User: The target is methylated-DNA--[protein]-cysteine S-methyltransferase from Methanosarcinales.

Target sequence: MDERKKLNDLVRYFSGEVIDFSYYEVDLSYLSDFEQKVLLEARKIPYGSVVTYSMLAEQIGQPGAARAVGNALRKNPTLVVIPCHRVVAKNGIGGYVLGVDAKRRLLELERRGLRHKAGRTLMGGRTV

Starting nanobody, numbered sequentially: EVQLQESGGGLVQAGGSLRLSCAASGSISGALLMGWYRQAPGKQREVVAVIIFQSSREYVDSVKGRFTISRDNAKNTVYLQMNSLKPEDTAVYYCNVIIEYDEITHEWGKGTLVTVSS

Predicted starting complex, target first:
């Protein structure tokens, strides 16, 4: 893996650019099968979008496992590259390994990034 | 609004160590990303190491195991500890902070020269 390219993309991401990290390789081989499924499914969540813990549990074939999904997301070895901040609770933001403030800031960064890329797209659009 | 000043550069023999400091005129505790970059003669400025928020650290492959980025919020300072220096590390080193206020802004220092002799 080219760490220079990943660092450049991280800088661009924090600069407000829409970046897709889904093609970077990540070693999850030391995690359980369930943890790997959760993290790989989280990688599918697009920039500026969110899913709930329950929805992610259903997407991996484990309905009712929302709490276990949350625990698995805490095992994320590479924050932002695997976008666990995009998994939220039904009635709120939920937790995050770097704290709720960091999660809120990442979600706002992404919402602002989509608006900038789309220009003056209507606020009620399908993006977050 | 935040001003950055790098220091700690100088001439060092290969295998030696230097510690770079980046002092900020205001609080950097809320920065999204803080980093060290370098520009060798005739090359483009490239990222070397970053801290994401307060804890996550990433490095380019060429410096992994030799360089350590750190921060001291009480001193509003970011550090780059550079060990096992090689002539290829010769460059002007810049500090950068990405700050989120009303909009995303970058703050850059003026740079500090590191020369590694063989």

Model: Every structure and binding effect discussed here is a prediction, and none has been measured.

User: What happens with E58L, I104V and H106N in the binder?

Model: E58 forms a salt bridge with target K6, touches L7 and sits near the like-charged E3. Binder I104 contacts target S15 and L109, and H106 hydrogen-bonds to S15. The mutant ranks about level with the start, which remains the reference. L58 keeps only target L7, while V104 and N106 both keep S15. Losing the salt bridge may be offset by relieving the repulsion.

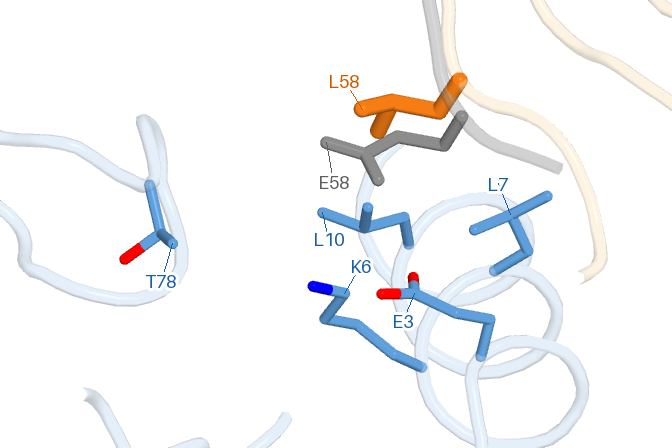
E58L is shown near target E3, K6 and L7, with the old side chain gray, the new one orange and target residues blue. Here and below, any dashes link polar atoms that lie close in one sampled model; the discussion ignores those that don't recur across predictions.

User: How about L32M, I52V and E100W?

Model: L32 rests against target F14, I52 against L10 and F14, and E100 pairs with the charge of R105. Computed binding is essentially unchanged, so the reference stays. M32 and V52 preserve their target contacts, and W100 lies against target R105 and E108. The new packing may merely compensate for the lost salt bridge.

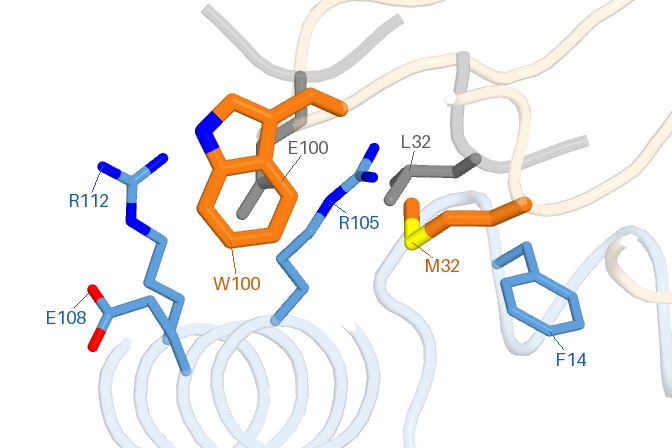
E100W and L32M appear with target F14, R105, E108 and R112.

User: And I104V alone?

Model: This shortens the CDR3 side chain touching target S15 and L109. The rank hardly moves, and the start remains the reference. V104 has no lasting contact, but binder I99 gains a backbone hydrogen bond to target R105, and binder Y101 reaches target L109 and R112. The loop seems able to redistribute its contacts.

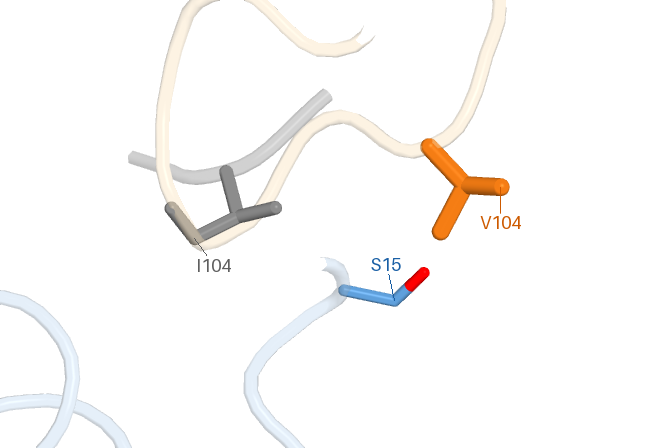
I104V is shown beside target S15, with the old binder laid onto the new pose.

User: What do L33D, F53M and E100P do?

Model: L33 touches target V11 and F14, F53 sits among F14, A102, R105 and L106, and E100 has its salt bridge to R105. The mutant ranks far lower and is dropped. The model cannot place it reliably. A charge against a nonpolar patch, a missing aromatic ring and a proline constraining CDR3 could each contribute.

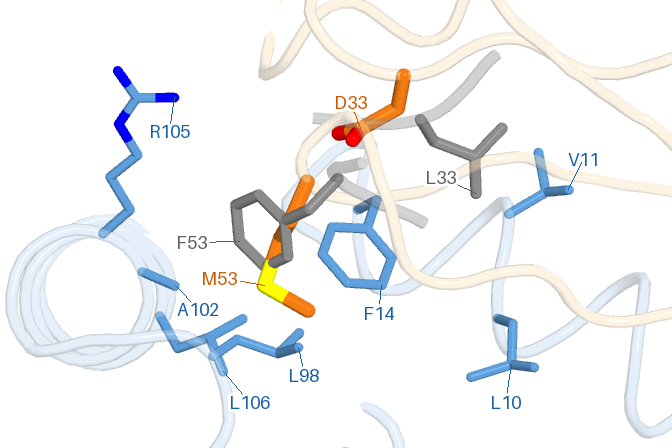
F53M and L33D are drawn with target residues including V11, F14, R105 and L106.

User: What about L33F, S55N and I98V?

Model: L33 covers target V11 and F14, S55 grazes L98, and I98 leans on F14. By the model, this mutant is less likely to bind, and it is set aside. F33 retains both partners, but N55 makes no lasting contact, V98 only brushes target F14, and binder I52 loses target L10. Poorer packing around target F14 is a plausible cause.

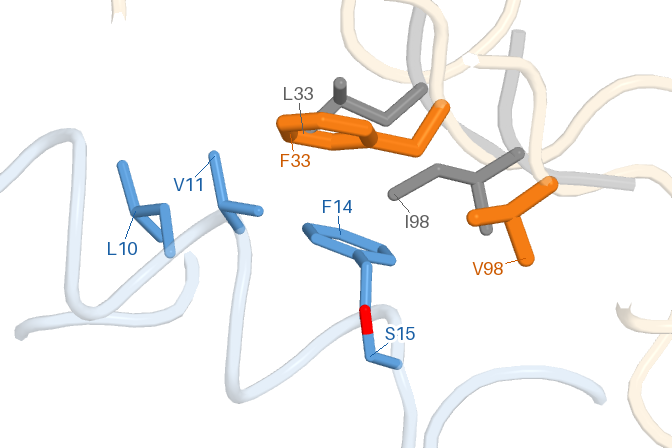
L33F and I98V are shown with target L10, V11, F14 and S15.

User: How do V50R, F53M and I104F fare?

Model: V50 lightly touches target V11, F53 fills the site by F14, A102, R105 and L106, and I104 meets S15 and L109. Computed binding goes down sharply, so the reference holds. No dependable pose emerges. Both mutants carrying F53M fare very poorly, which casts suspicion on it, although a long, charged arginine near target V11 could also be disruptive.

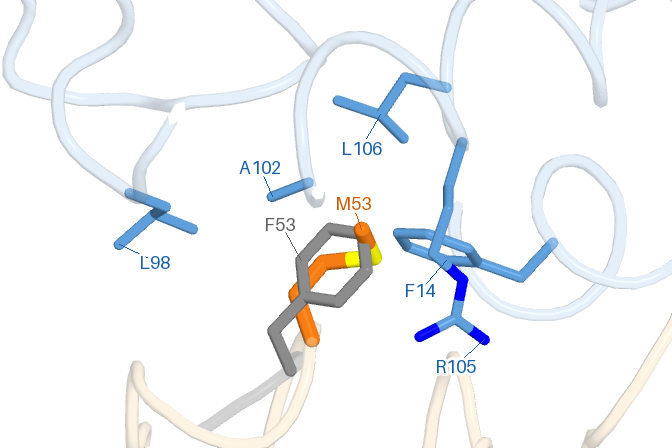
F53M appears among target F14, L98, A102, R105 and L106.

User: What does E100M do by itself?

Model: It removes the CDR3 salt bridge to target R105. The mutant ranks higher and becomes the reference. M100 lies along target R105, E108, L109 and R112, and binder L32 now reaches target L109. A flexible, nonpolar chain probably suits this leucine and the hydrocarbon stems of its charged neighbors. The bulkier tryptophan, tried with other replacements, reaches less of this helix.

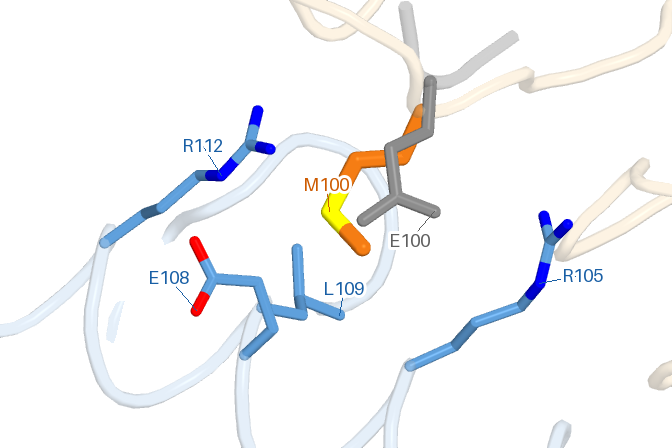
E100M is shown against target R105, E108, L109 and R112.

User: And adding H106N?

Model: H106 hydrogen-bonds to target S15. The mutant is on a par with the reference by the score, so only E100M is carried forward. N106 just skims target S15, while binder I98 gains contact with S15 and binder Y37 with target V11. The hydrogen bond appears dispensable.

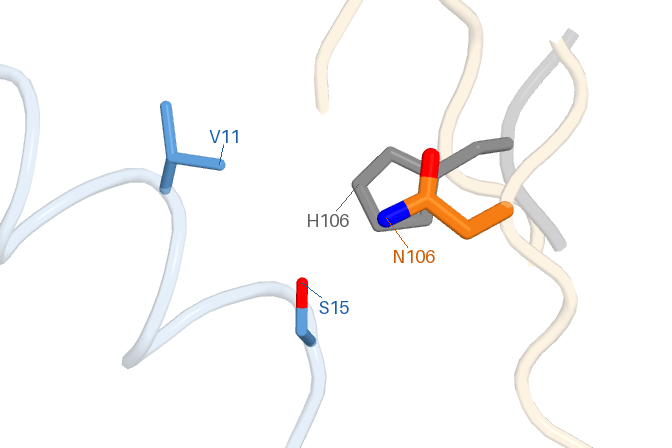
H106N is drawn with target V11 and S15.

User: What if L33F is the only replacement?

Model: It puts a ring where leucine meets target V11 and F14. Computed binding goes down, and L33 stays. F33 keeps those contacts and adds target L10, but binder I52 loses L10 and binder F53 loses target L98. The larger side chain probably displaces its neighbors, which fits the earlier L33F mutant too.

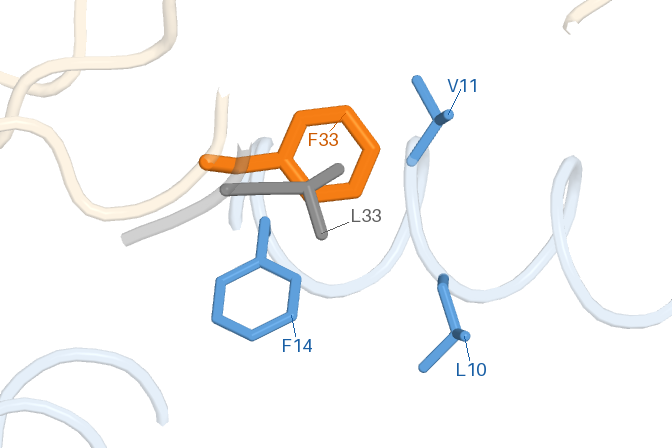
L33F appears beside target L10, V11 and F14.

User: How about L32H, M100T and Y101R?

Model: L32 touches target F14, R105 and L109, M100 spans R105, E108, L109 and R112, and Y101 has a backbone hydrogen bond to R112. The mutant is far inferior by the score and is discarded. H32 loses target L109, T100 makes only glancing contacts, and R101 keeps the hydrogen bond but brings positive charge near target R105. Lost packing and repulsion likely add up.

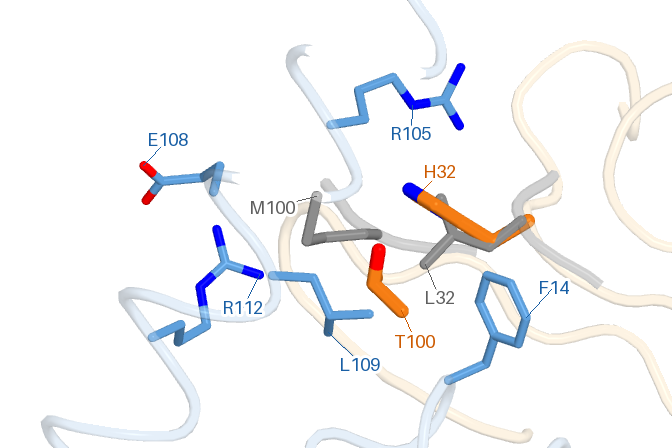
M100T and L32H are shown with target F14, R105, L109 and R112.

User: What comes of I52L, S55T and D102N?

Model: I52 contacts target L10 and F14, S55 brushes L98, and D102 makes a backbone hydrogen bond to R112. This mutant ranks lower, leaving the reference in place. L52 keeps only target F14, T55 has no persistent partner, and N102 retains the hydrogen bond. Altered packing or the lost negative charge near target R112 may matter, but the contacts do not settle it.

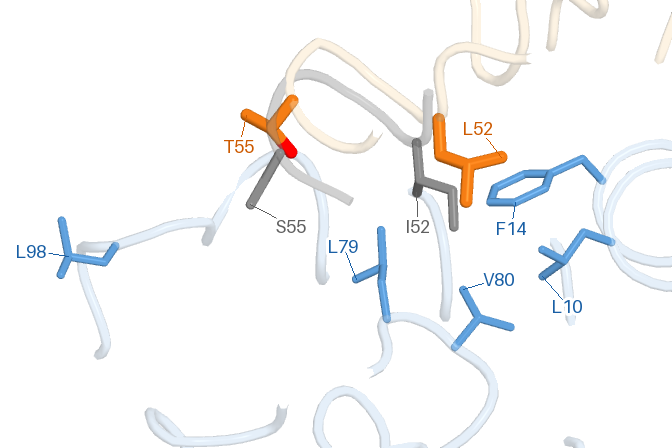
I52L and S55T are drawn with target residues including L10, F14 and L98.

User: And L32P, L33K and E103D?

Model: The CDR1 leucines together cover target V11, F14, R105 and L109, while E103 only grazes R112. The model finds the mutant much less likely to bind, and it is not kept. Its position on the target is uncertain. Proline may distort CDR1, and lysine, like aspartate earlier, would put a charge against target V11 and F14.

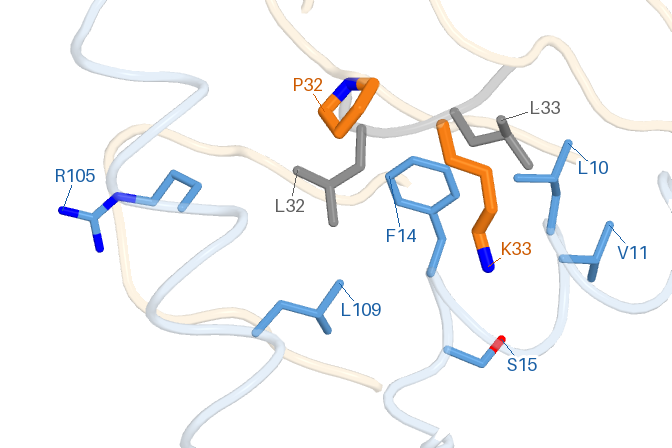
L33K and L32P appear with target V11, F14, R105 and L109.

User: What does F53Y do?

Model: It adds a hydroxyl to the ring that, in this reference, touches target L98, A102, R105 and L106. Computed binding goes down, so F53 is retained. Y53 hydrogen-bonds to target D101 and keeps L98 and A102, but loses R105 and L106. Binder L32 also loses target L109. Satisfying the hydroxyl seems to shift the ring, at a cost the new bond does not repay.

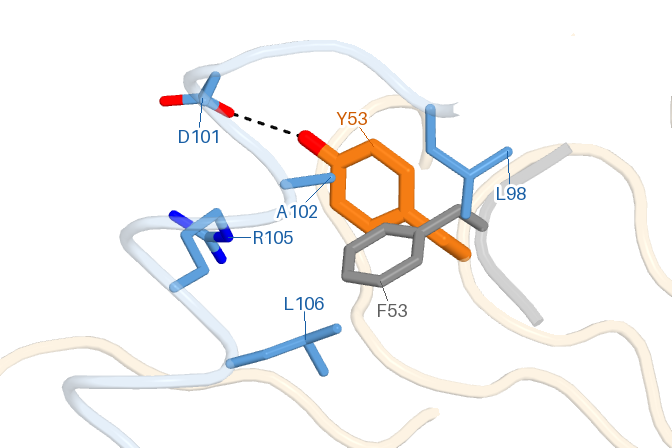
F53Y is shown with target L98, D101, A102, R105 and L106.

User: What about S56Y, I104V and H106N?

Model: S56 makes slight contact with target L79, I104 touches S15 and L109, and H106 hydrogen-bonds to S15. The mutant is superior by the score, and all three replacements enter the reference. Y56 lies against target L79 and L98 and hydrogen-bonds to the L79 backbone. V104 and N106 keep target S15. Since those two change little in earlier mutants, the tyrosine's reach to the target loops is the likeliest explanation, though it is never tested alone.

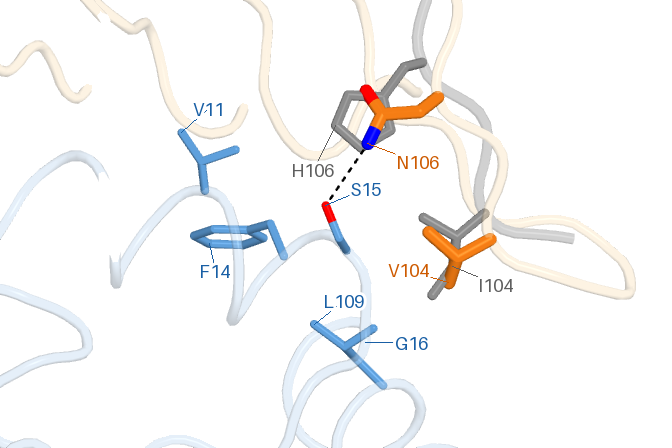
I104V and H106N are drawn with target residues including S15 and L109.

User: How do S29E, E58L and I99R fare?

Model: S29 and I99 have no regular target partners, while E58 pairs with target K6, touches L7 and lies near E3. Computed binding goes up, making this the reference. E29 and R99 also lack stable contacts, L58 keeps only target L7, and binder N106 loses its hydrogen bond to target S15. Less repulsion from target E3 might help, but E58L brings no gain in its earlier combination, and the contacts do not explain the result.

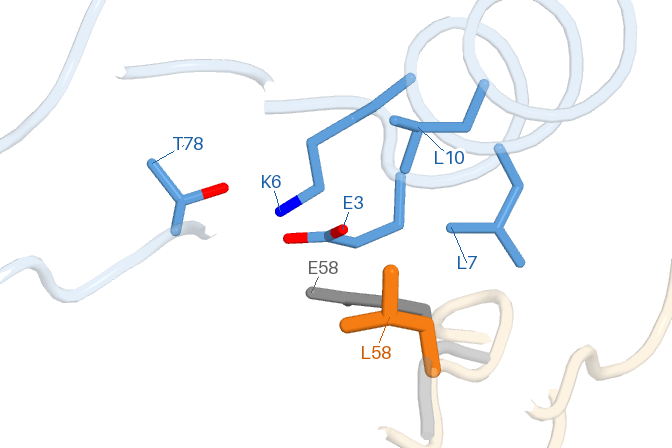
E58L appears near target E3, K6, L7 and L10.

User: Which design is best overall?

Model: That last mutant, which ranks far higher than the start and has a confidently predicted interface. It carries S29E, S56Y, E58L, I99R, E100M, I104V and H106N.

Final sequence: EVQLQESGGGLVQAGGSLRLSCAASGSIEGALLMGWYRQAPGKQREVVAVIIFQSYRLYVDSVKGRFTISRDNAKNTVYLQMNSLKPEDTAVYYCNVIRMYDEVTNEWGKGTLVTVSS

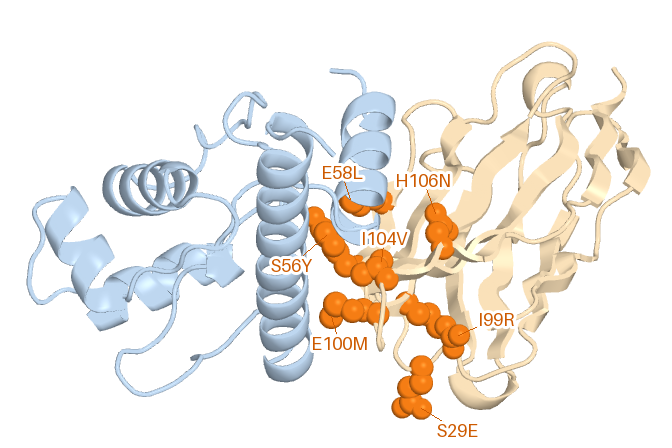
The whole final complex shows the target pale blue, the binder pale orange and the side chains that differ from the start as orange spheres.

User: What does this target want from a binder?

Model: The predictions favor well-fitted nonpolar side chains around target F14, supplied by binder L32, L33, I52, F53 and I98. They prefer leucine to phenylalanine at 33, and phenylalanine to tyrosine at 53. At binder position 100, flexible methionine along target R105 to R112 outranks the salt-bridging glutamate, and tyrosine at 56 probably helps by reaching target L79 and L98.

Binder E46 and K64 keep salt bridges to target R4 and E3, and backbone hydrogen bonds hold R105 and R112, though their importance is not tested separately. Binder positions 104 and 106 tolerate the smaller valine and asparagine.

The predictions argue against extra bulk at binder position 33 or a hydroxyl at 53. From combined replacements only, they also disfavor charges at 33 or 50, proline at 32 or 100, methionine at 53, and a short polar side chain at 100.